# Design review: a minibinder for a gammaproteobacterial DUF192 domain-containing protein

Target sequence: MEIRVLALAMLLLAWQAAGGQNLDRLPQAKGVLAASAGQCVFLDLWLARTREQQLRGLMHVRDVPDAWGMLFVYGREQEIGMWMKNTHVSLDMLFIRADGSIASIATDTRPLSLKTIRSGEPVSRVLELKAGSVKRWGVKPGDRLLSP

Starting binder sequence: MRLFDKKKSPEENIKEFVKKAEENLGDEEKAKEFLIEGFRILVRFEIHSPELKKLFEKVADKLLEAYKDNEEIVKEVEDQKEKLDIVYELLKQQ

Predicted starting complex, target first:
């Protein structure tokens, strides 16, 4: 076996063990944001359902396409803290109640910040979008997300 | 175009919307407006109704037949049918 082939295999294994998650391997679903102005935004969603998926989130992601987002799905309503650890793209975070209503919004999160951003009340989902999406679509607390 | 009367039930409003869309199938711009607004009505009122979905699909199918040689309209109608399916399935899961 050539040394180059073995070294490549070792690098690939090390990359998988140390890196973020491959978004293409996450479950995907559709979602709809019903914004206050009557605009319905159709979203493609990466689903973070397991603890491992939720811990990795959008870490090491280089770009979030428009109208894509990561939906963190928790088993019950609870107060949730989010951060930007290892997250290089600025995000808008929507904290969502079990009934699909948006409880609170954090916009333009600071890349790589370790400051905890809290839901402020019990929620069961968090939607992370490309920064600027909330302003562009006119999304406000009280608006609804239809999602799995 | 104003598609909604708050004094009517959501079902009544949707039936009137469908009736108006059928009456205007010969007017491309009006037909497009009706189709674009259909799924927004379902989302706004969070209505999971197989009957209303069938009515919407009936209007869409009539538009596809009426404008089958117009690629722009066909693409728009197919997009709205896809959006209707998405909204319907999401509302079913609620």
């Amino acid at each position: 076996m050539e040394i180059r082939v073995l070294a490549l295999a070792m690098l690939l294994l090390a990359w998988q063990a140390a890196g973020g998650q491959n978004l293409d391997r996450l479950p995907q679903a559709k979602g709809v944001l019903a914004a206050s102005a009557g605009q319905c935004v159709f979203l493609d969603l990466w689903l973070a359902r397991t603890r491992e998926q939720q811990l990795r989130g959008l870490m090491h992601v280089r770009d979030v396409p428009d109208a894509w987002g990561m939906l963190f799905v928790y088993g019950r309503e609870q107060e949730i803290g989010m951060w930007m650890k290892n997250t290089h793209v600025s995000l808008d975070m929507l904290f969502i109640r079990a009934d699909g209503s948006i409880a609170s919004i954090a916009t333009d999160t600071r890349p790589l910040s370790l400051k905890t951003i809290r839901s402020g009340e019990p929620v069961s989902r968090v939607l992370e979008l490309k920064a600027g999406s909330v302003k562009r679509w006119g999304v406000k607390p009280g608006d609804r997300l239809l999602s799995p | 175009m104003r598609l909604f009367d708050k004094k009517k039930s959501p079902e009544e409003n949707i039936k009137e919307f469908v009736k108006k869309a059928e009456e205007n199938l010969g007017d491309e711009e009006k037909a497009k407006e009706f189709l674009i607004e259909g799924f927004r009505i379902l989302v706004r009122f969070e209505i999971h109704s197989p009957e209303l979905k069938k009515l919407f699909e009936k209007v869409a199918d009539k538009l596809l037949e009426a404008y089958k040689d117009n690629e722009e309209i066909v693409k728009e109608v197919e997009d709205q049918k896809e959006k209707l399916d998405i909204v319907y399935e999401l509302l079913k899961q609620q």

All structures and binding effects here are computed predictions, not measurements.

## Round 1: E46K

The binder's Glu46, in a loop, forms a salt bridge with the target's Arg144. Replacing it with lysine gives a better predicted binder, which becomes the current lead.

Lys46 hydrogen-bonds to the backbone of target Asp99 and touches target Leu146. Binder Ile36 now meets target Gln39, and binder Arg40 bonds to the target backbone at Ala35 and Ser36. Together these gains appear to outweigh the lost salt bridge.

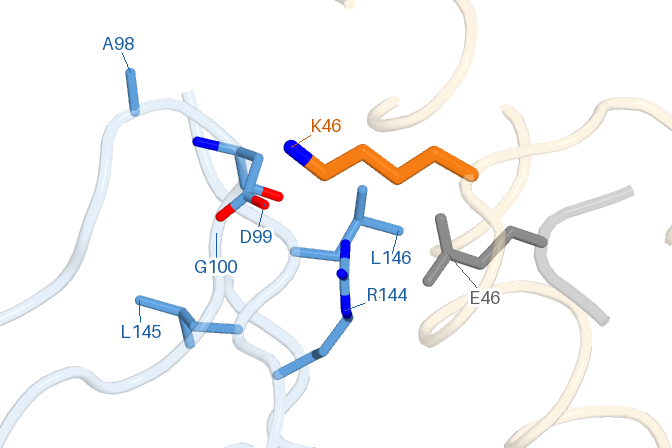
E46K, with the old side chain gray, the new one orange, and target residues including Asp99, Arg144 and Leu146 blue. The close-ups each come from a single predicted structure, whose polar contacts are dashed; the text follows the consensus of the predictions, so the two can differ.

## Round 2: R44Y

Arg44, on binder helix 2, only grazes target Arg144. With tyrosine there, predicted affinity is higher, and the current lead now carries both E46K and R44Y.

Tyr44 lies against Arg144 and hydrogen-bonds to it through the binder backbone. A neutral aromatic ring is probably a better neighbor for arginine than another positive charge. Nearby, binder Arg40 and Val43 gain contact with target Gly38 and Cys40, respectively, while binder Lys46 leaves target Leu146.

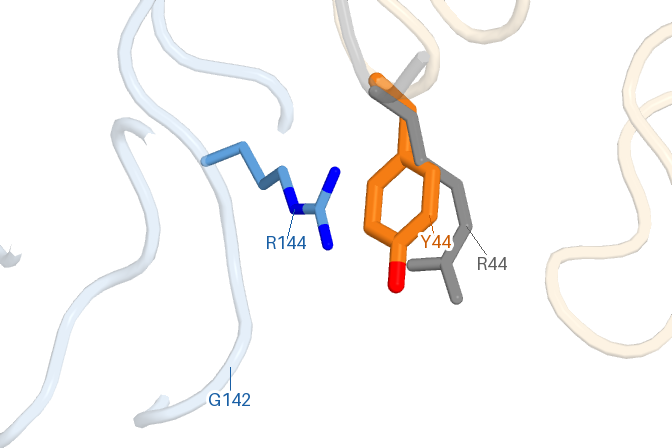
R44Y beside target Gly142 and Arg144.

## Round 3: K83Y

Lys83, on binder helix 4, rests against target Phe42. The tyrosine variant is predicted to bind far more weakly than the current lead and is set aside.

Tyr83 still meets Phe42, but binder Leu90 loses touch with target Lys30 and Gly31. The rigid ring may disturb how the rest of helix 4 sits.

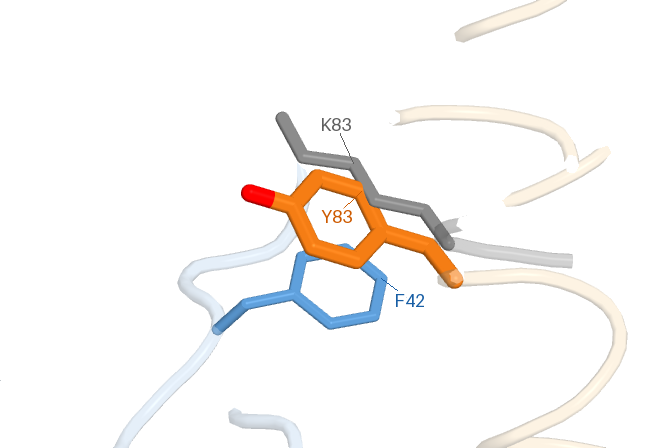
K83Y beside target Phe42.

## Round 4: K46A

Alanine replaces binder Lys46, the hydrogen-bond partner of target Asp99's backbone. Predicted affinity is much lower, so lysine stays.

Ala46 makes no consistent contact, and the binder shifts on the target. Along helix 2, Ile36, Arg40 and Val43 lose target Gln39, Cys40 and Val32, respectively, suggesting that the lysine helps hold this helix in position.

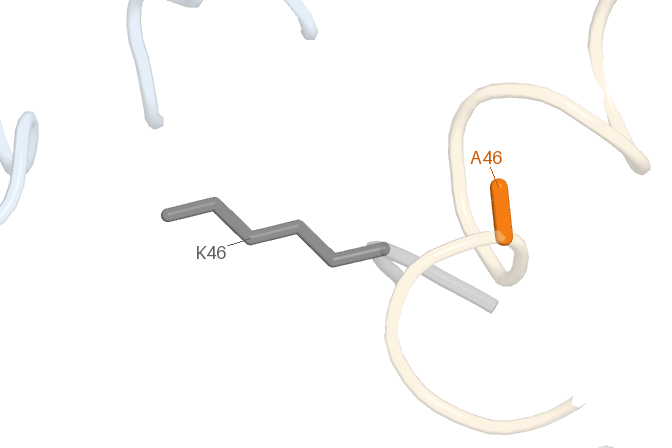
K46A, with the earlier binder overlaid on the new pose and no target residue near enough to draw.

## Round 5: L90I

Leu90, on binder helix 4, nestles among target Lys30, Gly31, Leu146, Ser147 and Pro148. Substituting its isomer isoleucine gives a much poorer predicted binder than the current lead.

Ile90 keeps these neighbors except Pro148. Branching closer to the backbone may fit less well, although the contact change is small for so large an effect.

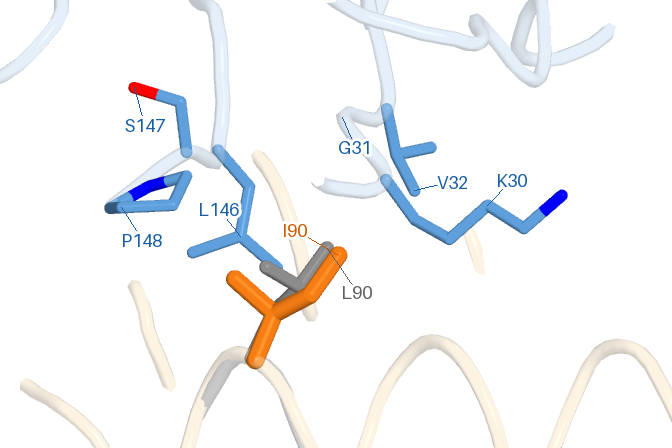
L90I among target Lys30, Gly31, Val32 and Leu146 to Pro148.

## Round 6: L90F

Phenylalanine takes the place of binder Leu90, between the target's Lys30–Gly31 and Leu146–Pro148 stretches. The substitution is predicted to be very harmful and is dropped.

Phe90 reaches target Val32 but misses Pro148. Meanwhile binder Val43 loses target Val32 and Ala34, and binder Ile36 loses target Gln39. The larger ring seems to be accommodated at the expense of helix 2.

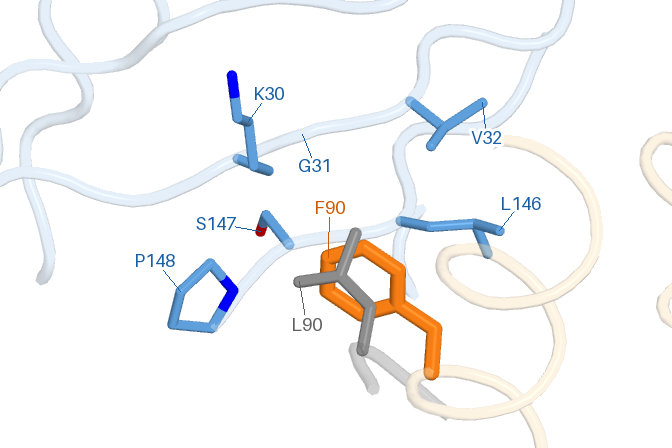
L90F among target Lys30, Gly31, Val32 and Leu146 to Pro148.

## Round 7: K46E

Binder Lys46, bonded to the backbone of target Asp99, reverts to glutamate, this time alongside Tyr44. Predicted affinity is far lower than for the current lead.

The salt bridge to target Arg144 returns, but binder Tyr44 loses its backbone hydrogen bond to that residue. Binder Ile36 and Val43 also part from target Gln39 and Val32. As with alanine, helix 2 appears less well seated without the lysine.

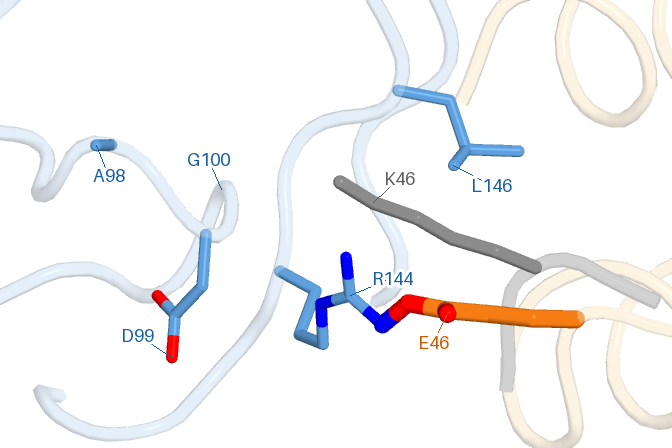
K46E near target Asp99, Arg144 and Leu146.

## Round 8: V43M

Val43, on binder helix 2, sits in a hydrophobic patch formed by target Val32, Ala34, Cys40 and Leu146. With methionine there, the design is predicted to bind much more weakly, and valine is retained.

Met43 loses Cys40, as does binder Arg40. The contact of binder Ile36 with target Gln39 and the hydrogen bond of binder Tyr44 to target Arg144 also disappear. Methionine suits the patch chemically but is probably too long for it.

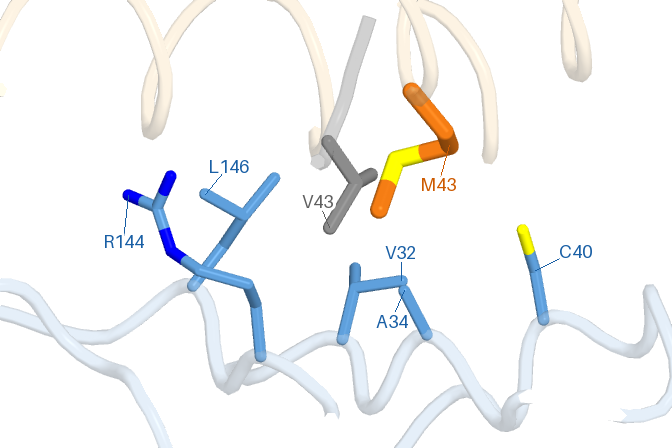
V43M with target Val32, Ala34, Cys40, Arg144 and Leu146.

## Round 9: L90Y

This round puts tyrosine in place of binder Leu90, which bridges target Lys30–Gly31 and Leu146–Pro148. The result is a far poorer predicted binder, leaving the current lead unchanged.

The variant cannot be placed reliably on the target, so its contacts are unknown. A bulky ring with a polar tip plausibly fits badly where leucine sat.

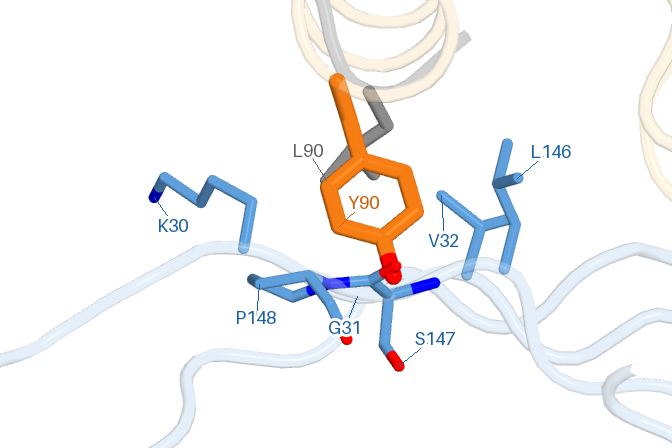
L90Y overlaid on the earlier design's pose, near target Lys30 to Val32 and Leu146 to Pro148.

## Round 10: Q93R

Gln93, on binder helix 4, makes only glancing contact with target Pro148. Arginine here is predicted to be harmful and is not carried forward.

Arg93 is just as peripheral, while binder Leu90 loses Pro148 and binder Arg40 no longer lies against target Gly38. The cost may therefore be indirect.

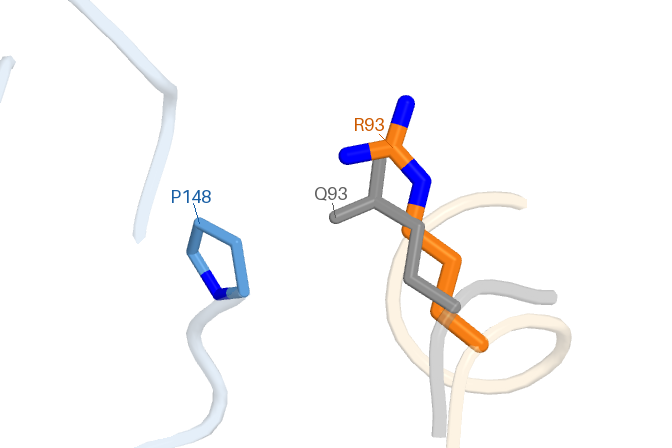
Q93R near target Pro148.

## Round 11: L90D

Aspartate replaces binder Leu90 at its site beside target Gly31, Leu146 and their neighbors. This variant is predicted to bind far more weakly than the current lead.

No dependable bound arrangement emerges. A short, charged side chain likely gives up leucine's close hydrophobic fit and is costly to bury, even with target Lys30 nearby.

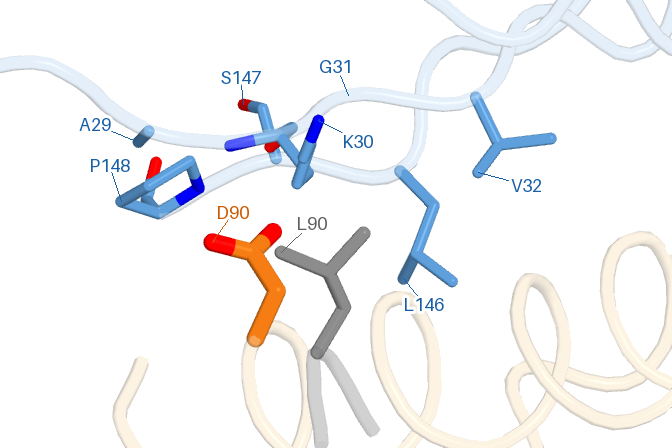
L90D overlaid on the earlier design's pose, near target Ala29 to Val32 and Leu146 to Pro148.

## Round 12: L91G

Leu91, on binder helix 4, leans on target Leu146. With glycine in its place, predicted affinity is much lower, so leucine remains.

Gly91 has no lasting contact with the target, though binder Lys46 now touches Leu146. The likely cost is lost hydrophobic contact, perhaps compounded by glycine's tendency to loosen helices.

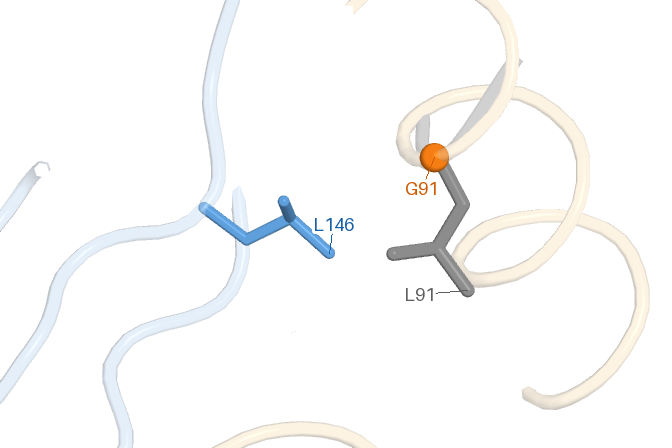
L91G beside target Leu146.

## Round 13: I36Q

Ile36, on binder helix 2, touches Gln39 in a target loop. Substituting glutamine is predicted to be harmless but brings no clear gain, and the current lead keeps isoleucine.

Gln36 preserves the contact and adds a hydrogen bond to Gln39, while binder Tyr44 gains target Ala34 and a bond to the backbone of target Gly142. However, binder Arg40 and Leu90 lose their packing against target Gly38 and Gly31, so gains and losses may cancel.

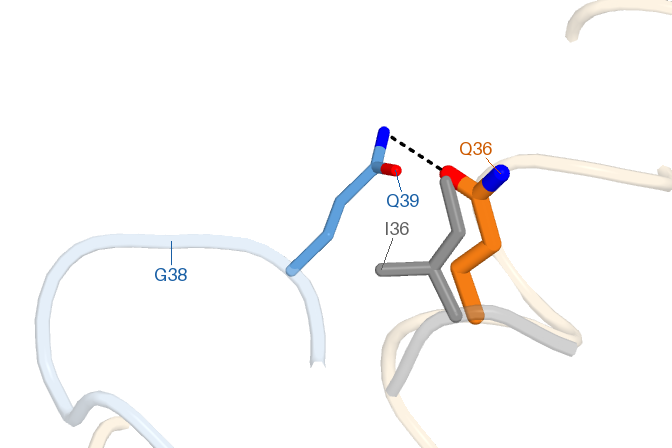
I36Q beside target Gly38 and Gln39.

## Round 14: Y44K

Binder Tyr44, which lies against target Arg144 and hydrogen-bonds to it, becomes lysine. The variant is a poorer predicted binder than the current lead.

The backbone hydrogen bond survives, but the packing against Arg144 does not, and binder Val43 loses target Cys40. Like the original arginine, lysine puts a positive charge near Arg144, which probably serves less well than a ring.

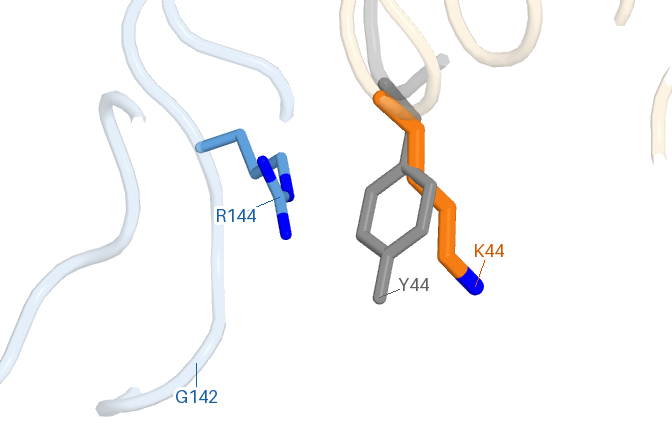
Y44K beside target Gly142 and Arg144.

## Round 15: R40A

Arg40, on binder helix 2, runs along target Gly38 and Cys40 and hydrogen-bonds to the Gly38 backbone. Trimming it to alanine is predicted to be very harmful, so arginine stays.

Ala40 merely brushes Cys40, and binder Leu90 loses target Pro148. Holding this target loop appears to take a long side chain that can donate hydrogen bonds.

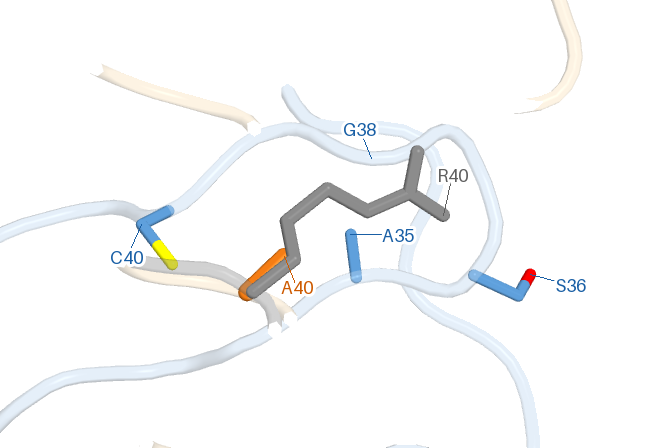
R40A near target Ala35, Ser36, Gly38 and Cys40.

## Round 16: Y44A

Alanine replaces binder Tyr44, removing the ring that rests on target Arg144. Predicted affinity is far lower than for the current lead.

Ala44 keeps the backbone hydrogen bond, and contacts elsewhere are unchanged. This points to the ring's contact with Arg144 as tyrosine's main contribution.

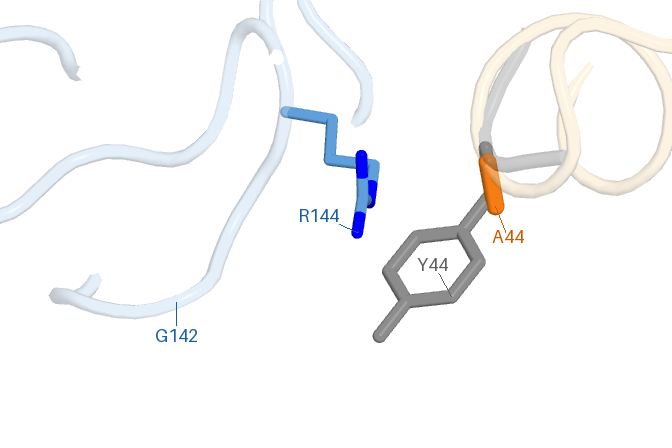
Y44A beside target Gly142 and Arg144.

## The final design

The best design carries E46K and R44Y. It is predicted to bind far more tightly than the starting binder, and its interface is modelled with confidence.

Final binder sequence: MRLFDKKKSPEENIKEFVKKAEENLGDEEKAKEFLIEGFRILVYFKIHSPELKKLFEKVADKLLEAYKDNEEIVKEVEDQKEKLDIVYELLKQQ

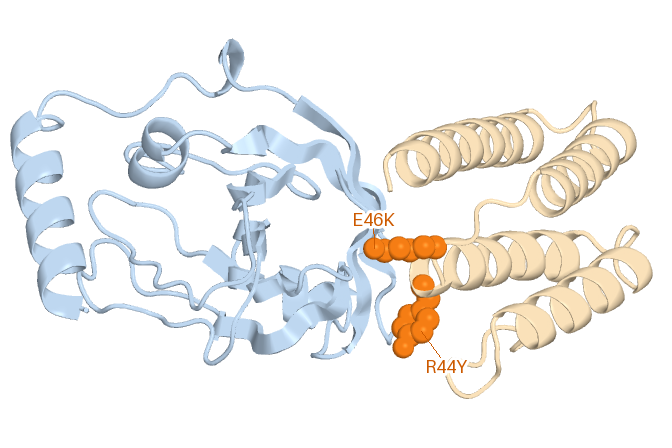
The final complex, with the target pale blue, the binder pale orange, and the E46K and R44Y side chains as orange spheres.

## What this target wants from a binder

The predictions favor closely fitted aliphatic side chains at the center: binder Val43 against target Val32, Ala34, Cys40 and Leu146, binder Leu90 between target Lys30–Gly31 and Leu146–Pro148, and binder Leu91 on target Leu146. Binder Phe39, Lys83, Ile86 and Val87 cover target Phe42, though of these only Lys83 is tested.

Around that center, the predictions favor an aromatic ring at binder position 44 against target Arg144, and long hydrogen-bond donors, Arg40 and Lys46, reaching the target backbone at Gly38 and Asp99. Binder position 36 accepts isoleucine or glutamine.

In the binder, they argue against reshaping, enlarging or charging Leu90, lengthening Val43, or trimming positions 40, 44, 46 and 91. They also disfavor tyrosine at 83, arginine at 93, a positive charge at 44, and glutamate at 46, despite its salt bridge with target Arg144.